Target, the bacterial ATP-dependent Clp protease adapter protein ClpS: MPNHRLSSTDVRPAEVVDSGTDVAPDTDRPWIVLVWNDPINLMSYVTLVLQKLFGYSLEKATELMLDVHNKGRAVVSSGTREHAEFDVYRLHEHGLWATMQREDT

Starting nanobody, numbered sequentially along the chain: QVQLQESGGGLVQSGGSLRLSCAASRNILSLNSMGWYRQAPGNQRELVASINRNGRIIYVDSVKGRFTISRDIAENTVYLQMNSLNPEDTAVYYCKGLEFSGGEFIDYWGKGTQVTVSS

Computed backbone of the complex, before any changes:
Amino acid sequence: MPNHRLSSTDVRPAEVVDSGTDVAPDTDRPWIVLVWNDPINLMSYVTLVLQKLFGYSLEKATELMLDVHNKGRAVVSSGTREHAEFDVYRLHEHGLWATMQREDT
Amino acid sequence: QVQLQESGGGLVQSGGSLRLSCAASRNILSLNSMGWYRQAPGNQRELVASINRNGRIIYVDSVKGRFTISRDIAENTVYLQMNSLNPEDTAVYYCKGLEFSGGEFIDYWGKGTQVTVSS
Repeated sequence: MPNHRLSSTDVRPAEVVDSGTDVAPDTDRPWIVLVWNDPINLMSYVTLVLQKLFGYSLEKATELMLDVHNKGRAVVSSGTREHAEFDVYRLHEHGLWATMQREDT
Repeated sequence: QVQLQESGGGLVQSGGSLRLSCAASRNILSLNSMGWYRQAPGNQRELVASINRNGRIIYVDSVKGRFTISRDIAENTVYLQMNSLNPEDTAVYYCKGLEFSGGEFIDYWGKGTQVTVSS
């Protein structure tokens, strides 16, 4: 695993939470969790965190890390609002830059 | 290997303010994050606010605009300024740190400080 820092390409996140949450029905549309490129983090560290938190194989975690590195972001999980909030908190705790948003489809 | 000590809890009337401190036994920049959690009786421990080593901050929705997390790196201390307190904020508040060292993730918790907000 190369031990290089993530790309310094500046890609800004969308809003963290849907501000229209005053309407919170039991909706089918999941929340997605995004990890954003943050150059302070080493590529190998990001890969390790994704494996720890989500149980991904090394191959899958590496693929997601490369999306963060090359494309500025990756979707790393999806689920209920509560699940997504928990995932964002855990990712932040491990020093990753994460947000959540409703899936449009 | 890291000791965390909370202080600043107590009894306060609704609408009041408190400032919690969490002193760490060593350099807080060596930690991936530090944060505040709280636990009311009969509930699970929940996140309140967290600051990571980049200086990025997260607050849960219930405290946004009322609580402010900050740190003093020279003093190895993280603070939680709590304004506009209400009885729902009554809980034991815990400081947490997360470390990545030697390829392992290590959680550190303080012993907690009681915050009681009277109506």

All structures and binding outcomes here are computed, and none has been measured.

## Candidate 1: Arg56, Lys96 and Phe105

With Arg56 to Tyr in CDR2, plus Lys96 to Arg and Phe105 to Asn in CDR3, the nanobody is predicted to bind much more weakly than the starting design. Originally, Arg56 and Lys96 form salt bridges with target Asp38 and Glu93 respectively, while Phe105 lies against target Tyr45, Leu48, Val49, Lys52 and His94. The candidate cannot be placed reliably, and no single mutation can be blamed. None is kept.

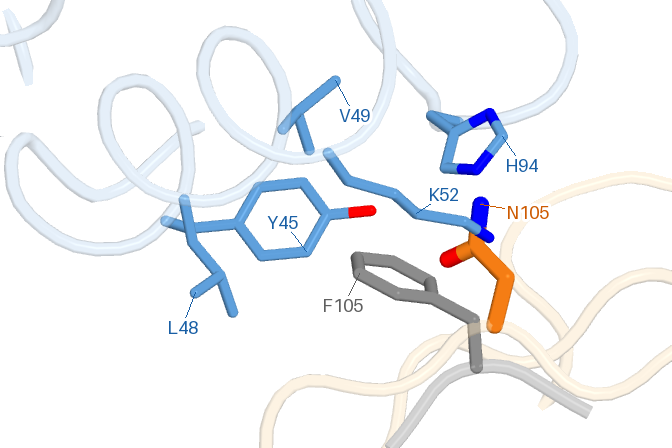
Phe105 to Asn, overlaid on the earlier pose, with the old side chain gray, the new one orange and target Tyr45, Leu48, Val49, Lys52 and His94 blue. Dashes in these pictures mark polar contacts in a single prediction; the discussion ignores those that don't recur across predictions.

## Candidate 2: Arg56

Arg56 to Tyr alone scores about level with the starting design, which stays in place. Tyrosine preserves the contact with target Trp97 but gives up the salt bridge to Asp38. Binder Asn54 also loses its hydrogen bond to Asp38, while binder Asn52 gains one to the backbone of target Leu96. The salt bridge appears to be dispensable.

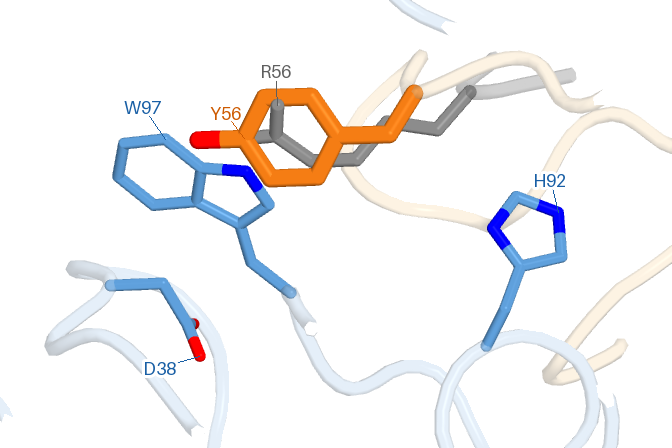
Arg56 to Tyr beside target Asp38, His92 and Trp97.

## Candidate 3: Arg56 and Ser101

Arg56 to Leu, together with Ser101 to Leu in CDR3, gives a better predicted binder. Leu56 rests on target Trp97 without the old salt bridge. Binder Asn52 gains a hydrogen bond to the target's Leu96 backbone, and binder Asn54 settles against Asp38. Position 101 has no consistent target contact before or after, so Leu56 is the likelier contributor, though it is not tested alone. Both mutations carry forward.

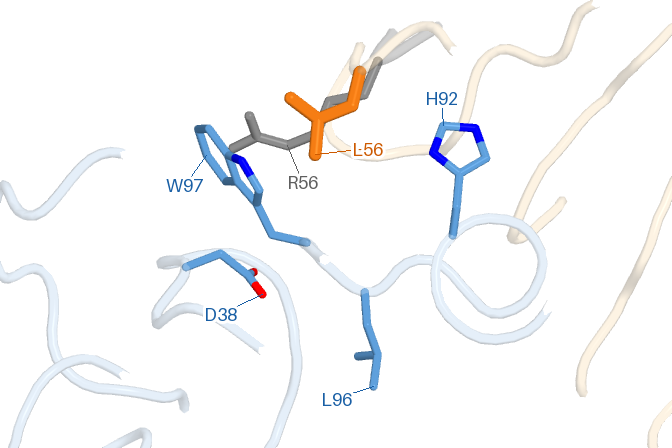
Arg56 to Leu with target Asp38, His92, Leu96 and Trp97.

## Candidate 4: Ser33, Ile51 and Phe105

Combining Ser33 to Thr, Ile51 to Arg and Phe105 to Tyr scores far below the best design so far. In that design, Ser33 of CDR1 hydrogen-bonds to the backbone of target Glu93, Ile51 of CDR2 only grazes target His92, and Phe105 covers the target patch around Leu48. No dependable arrangement emerges to show which change does the harm, and all are dropped.

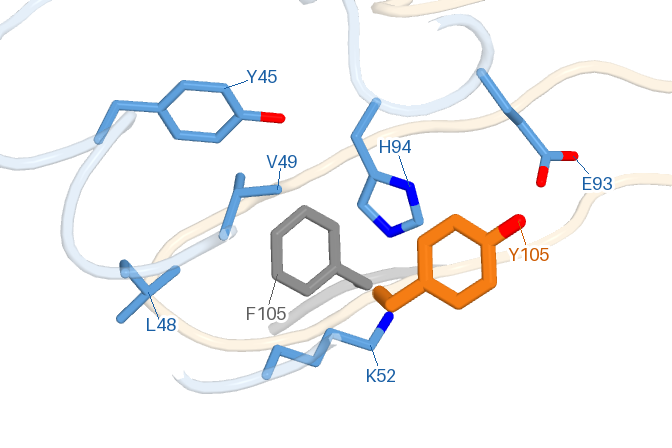
Phe105 to Tyr, superimposed on the earlier pose, near target Tyr45, Leu48, Lys52 and His94.

## Candidate 5: Phe105

Phe105 to Leu is expected to make a much weaker binder. Leucine reaches the same target patch, and Val49 too, but the nanobody shifts. Binder Asn32 loses its hydrogen bond to target Tyr45 and its contact with His94, and binder Ser33 lets go of the Glu93 backbone. A new salt bridge from binder Asp107 to target Lys52 does not compensate. The phenyl ring, which is retained, may hold the nanobody where CDR1 can engage.

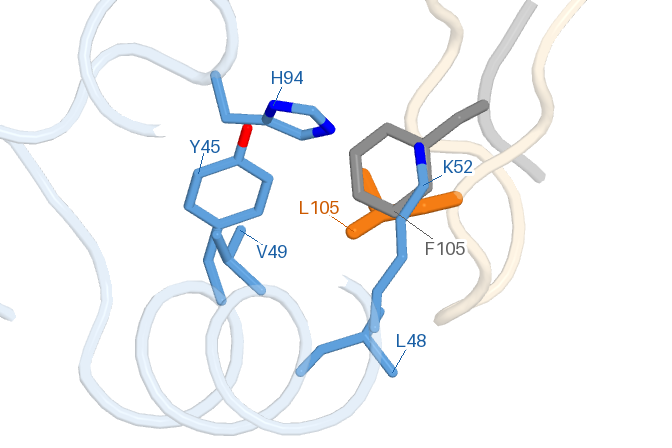
Phe105 to Leu among target Tyr45, Leu48, Val49, Lys52 and His94.

## Candidate 6: Ser50, Leu56 and Ile58

With Ser50 to Leu, Leu56 to Phe and Ile58 to Leu, all in CDR2, the modelled interface improves. Position 50 trades a backbone hydrogen bond with target His92 for packing against His92 and Glu93. Phe56 stays on target Trp97, and Leu58 keeps target Tyr89 but leaves His92. In the framework, Tyr37 gains a hydrogen bond to Tyr89, Val60 loses touch with it, and Asp61 loses its salt bridge to target Arg81.

Fuller nonpolar packing may explain the gain, but the mutations share the credit. This becomes the best design so far.

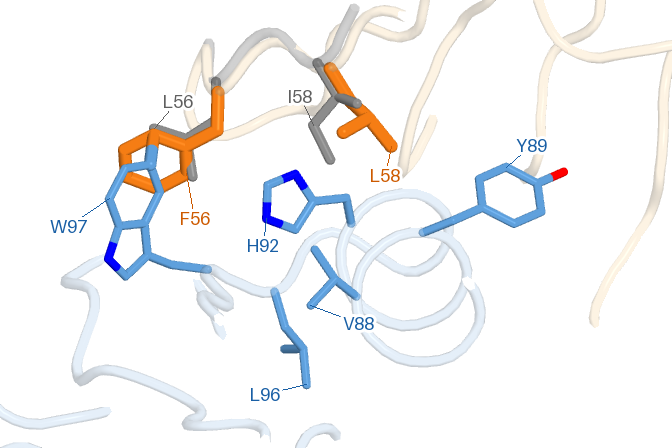
Leu56 to Phe and Ile58 to Leu with target Val88, Tyr89, His92, Leu96 and Trp97.

## Candidate 7: Leu58

Returning Leu58 to Ile leaves predicted binding essentially unchanged. Isoleucine touches target Val88 and His92 as well as Tyr89, while binder Asn54 loses its hydrogen bond to target Asp38. Either isomer seems to suit this helix surface, suggesting that the previous gain owes more to position 50 or 56. Leu58 stays.

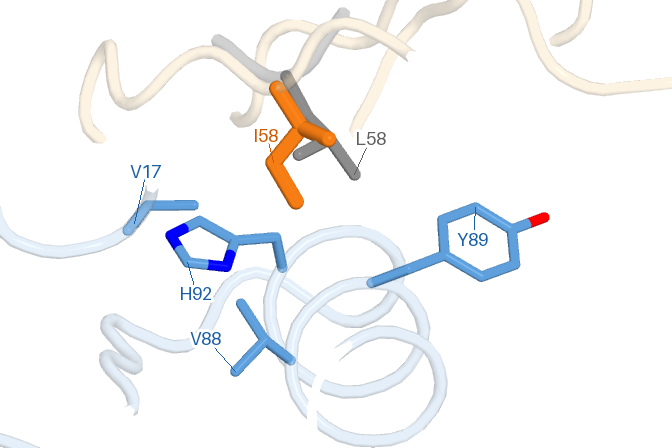
Leu58 to Ile near target Val17, Val88, Tyr89 and His92.

## Candidate 8: Asn54 and Phe100

Asn54 to Glu in CDR2 and Phe100 to Asp in CDR3 yield a far poorer predicted binder and are discarded. Asn54 normally hydrogen-bonds to target Asp38 and the Gly95 backbone, and Phe100 leans on target Tyr45 and Leu48. The new contacts are uncertain, but a carboxylate could be repelled by Asp38 at one site and costly to bury at the other.

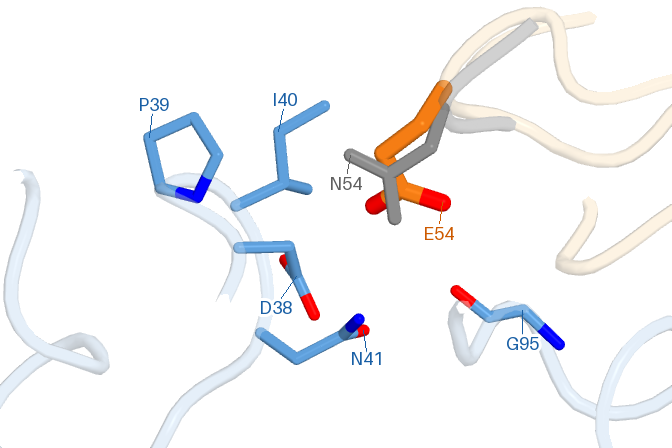
Asn54 to Glu, overlaid on the earlier pose, beside target Asp38, Ile40, Asn41 and Gly95.

## Candidate 9: Asn32, Asn52 and Phe105

A candidate carrying Asn32 to Tyr, Asn52 to Lys and Phe105 to Trp is predicted to bind far more weakly. In the best design so far, Asn32 hydrogen-bonds to target Tyr45, and Asn52 to the backbone of target His92 and Leu96. Every replacement is larger, so crowding is plausible, although there is no trustworthy model of the complex to confirm it. None carries forward.

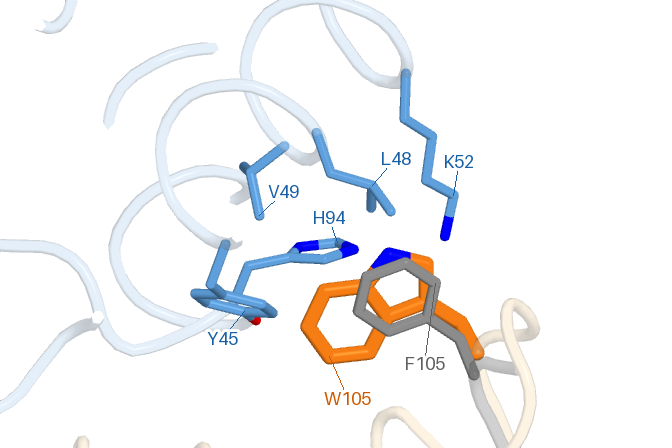
Phe105 to Trp, placed on the earlier pose, with target Tyr45, Leu48, Val49, Lys52 and His94.

## Candidate 10: Ser33

Ser33 to Tyr scores far below the best design so far. Serine sits against target Glu93 and hydrogen-bonds to its backbone, whereas the tyrosine variant finds no convincing binding position. Such a close approach to the main chain probably leaves no room for a ring. Serine remains.

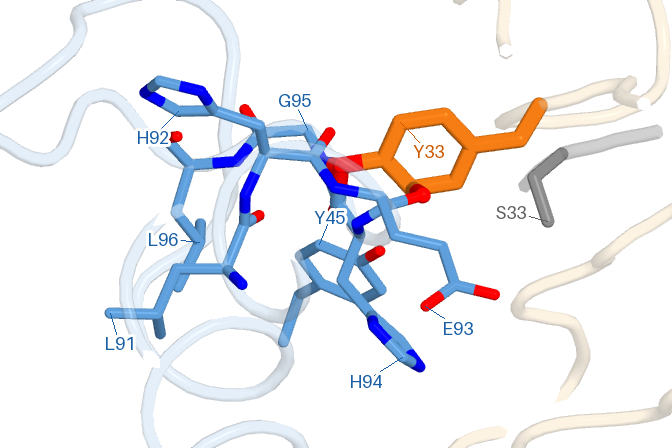
Ser33 to Tyr with target Tyr45 and the stretch from Leu91 through Leu96.

## Candidate 11: Phe56 and Leu58

After Phe56 to Ile and Leu58 to Ala, the modelled interface deteriorates sharply. Ile56 meets target His92 instead of Trp97, Ala58 only brushes target Tyr89 and His92, and binder Tyr37 loses its hydrogen bond to Tyr89. New contacts, including a restored salt bridge from binder Asp61 to target Arg81, do not rescue it. Reduced cover of Trp97, Tyr89 or both is the likely cost, and neither mutation is kept.

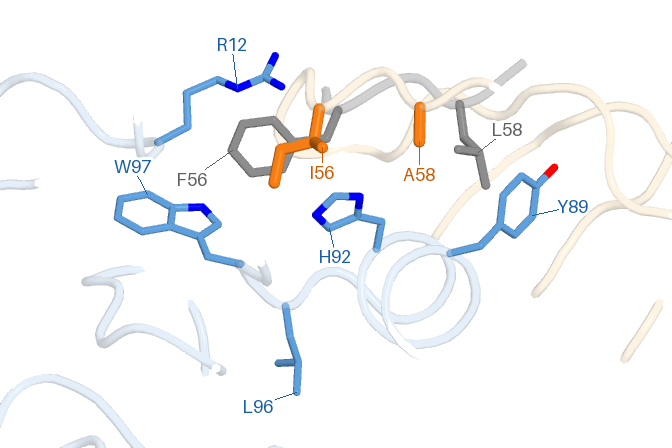
Phe56 to Ile and Leu58 to Ala near target Tyr89, His92, Leu96 and Trp97.

## Candidate 12: Phe100

With Phe100 to Ile, the nanobody is expected to be a much weaker binder. Phenylalanine contacts target Tyr45 and Leu48, and where isoleucine would sit is unresolved. Hydrophobicity alone seems insufficient, perhaps because a short, branched side chain lacks the ring's reach and flat face. Phe100 is retained.

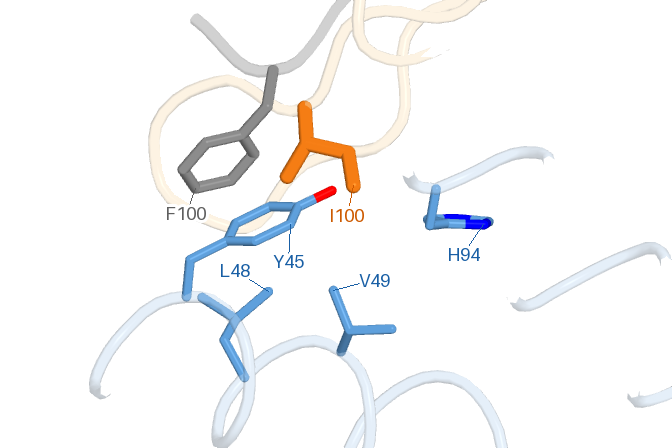
Phe100 to Ile, superimposed on the earlier pose, beside target Tyr45, Leu48, Val49 and His94.

## Candidate 13: Phe56

Phe56 to Tyr scores on a par with the best design so far and is not adopted. The ring keeps target Trp97 and adds His92, while binder Asn54 loses its hydrogen bond to target Asp38, as in candidate 2. The hydroxyl appears tolerated without offering a net benefit.

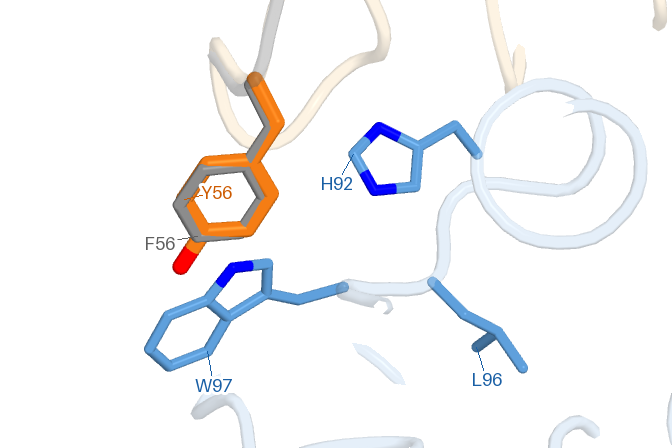
Phe56 to Tyr with target His92, Leu96 and Trp97.

## Candidate 14: Ser33 and Asn54

Pairing Ser33 to Asn with Asn54 to Lys produces a much poorer predicted binder, and both are set aside. Lysine could in principle turn the hydrogen bond with target Asp38 into a salt bridge, but the complex is too uncertain to show one. Asn33 may fit badly against the target's Glu93 backbone, so lysine cannot be judged separately.

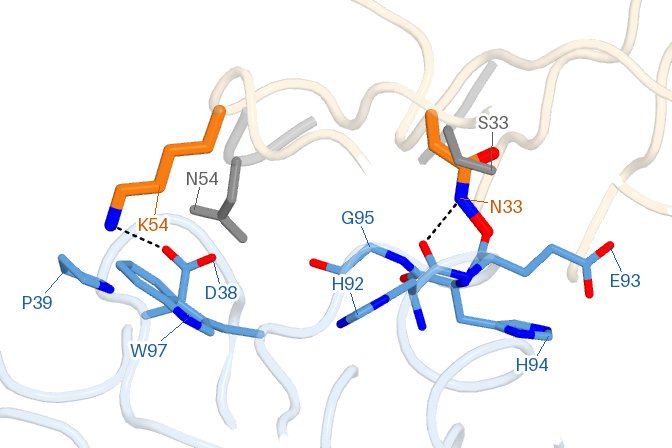
Asn54 to Lys and Ser33 to Asn with target Asp38, His92, Glu93, His94 and Trp97.

## Candidate 15: Phe105

The Phe105 to Gln candidate is predicted to bind much more weakly. Glutamine hydrogen-bonds to target Lys52 and His94, replacing the ring's packing against those residues, Tyr45 and Leu48. Binder Phe56 and Phe100 pick up contacts, while Asn54 loses its hydrogen bond to target Asp38. Polar bonds seem a poor exchange for broad aromatic contact here, and Phe105 stays.

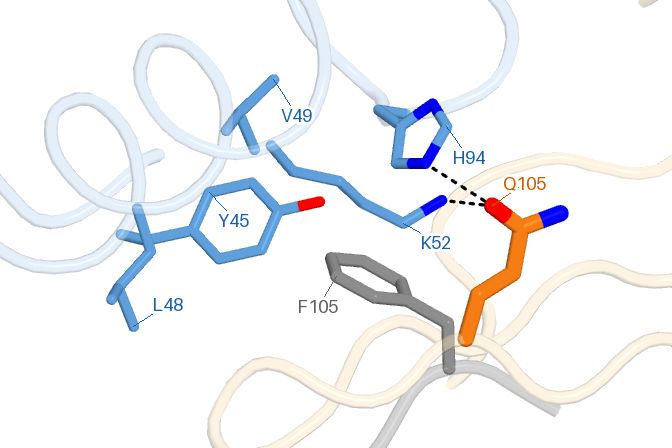
Phe105 to Gln among target Tyr45, Leu48, Val49, Lys52 and His94.

## Candidate 16: Asn54

With Asn54 to Leu, the nanobody is predicted to bind more tightly. The hydrogen bonds to target Asp38 and the Gly95 backbone disappear, and leucine nestles among target Asp38, Ile40, Gly95, Leu96 and Trp97. The nanobody shifts, and its Phe56 now also meets target His92. Despite Asp38, these loops appear to favor a nonpolar side chain, which is cheaper to strip of water than an amide. The mutation is kept.

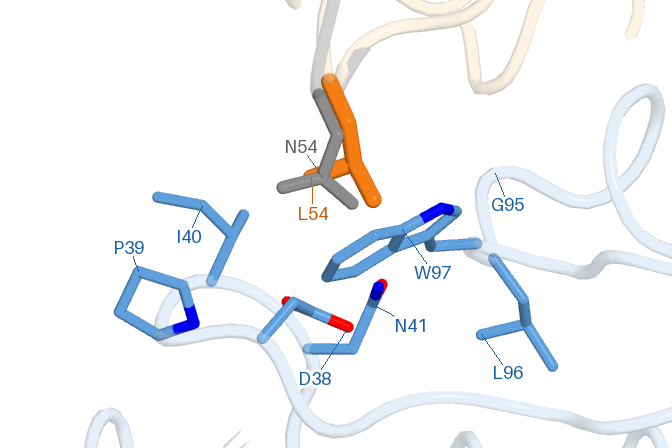
Asn54 to Leu with target Asp38, Ile40, Gly95, Leu96 and Trp97.

## Candidate 17: Asn52, Arg53 and Phe105

Asn52 to Tyr, Arg53 to Leu and Phe105 to Thr together score far below the best design so far. Arg53 only skims target Ile40, but the other mutations remove an amide that bonds to the target backbone and the ring over target Leu48. Those losses are the likelier causes, though no reliable structure separates them. All are dropped.

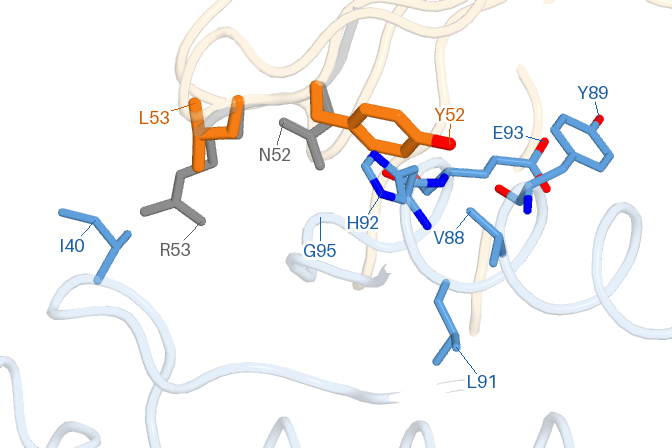
Asn52 to Tyr and Arg53 to Leu, overlaid on the earlier pose, near target Ile40, Tyr89, His92 and Gly95.

## What the predictions favor

Candidate 16 is the best overall and a far better predicted binder than the start, with a confidently modelled interface. It carries Ser50 to Leu, Asn54 to Leu, Arg56 to Phe, Ile58 to Leu and Ser101 to Leu.

Final sequence: QVQLQESGGGLVQSGGSLRLSCAASRNILSLNSMGWYRQAPGNQRELVALINRLGFILYVDSVKGRFTISRDIAENTVYLQMNSLNPEDTAVYYCKGLEFLGGEFIDYWGKGTQVTVSS

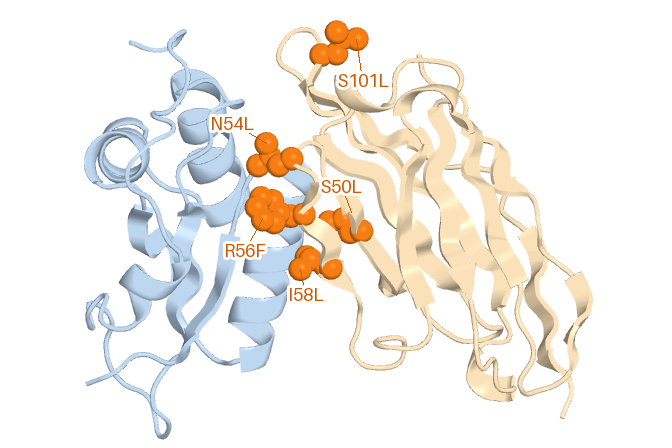
The final complex, with ClpS pale blue, the nanobody pale orange and side chains that differ from the start as orange spheres.

The predictions favor phenylalanine at binder positions 100 and 105, against the target helix bearing Tyr45 and Leu48. In CDR2 they favor substantial, mostly nonpolar side chains: leucine at 54 between the target's Ile40 and Trp97 loops, phenylalanine or tyrosine at 56 on Trp97, and leucine or isoleucine at 58 on Tyr89. Binder Leu50 fits this pattern but is never tested alone.

Polar binder residues complete the modelled interface. Asn32, Ser33 and Asn52 hydrogen-bond to the target backbone from His92 through Leu96, and Lys96 pairs with target Glu93. Of these, only Ser33 is probed individually.

The predictions argue against bulk at binder position 33, replacing either CDR3 ring at 100 or 105, and trimming 56 and 58 together. They give no reason to sacrifice nonpolar packing for a salt bridge to target Asp38 or Arg81.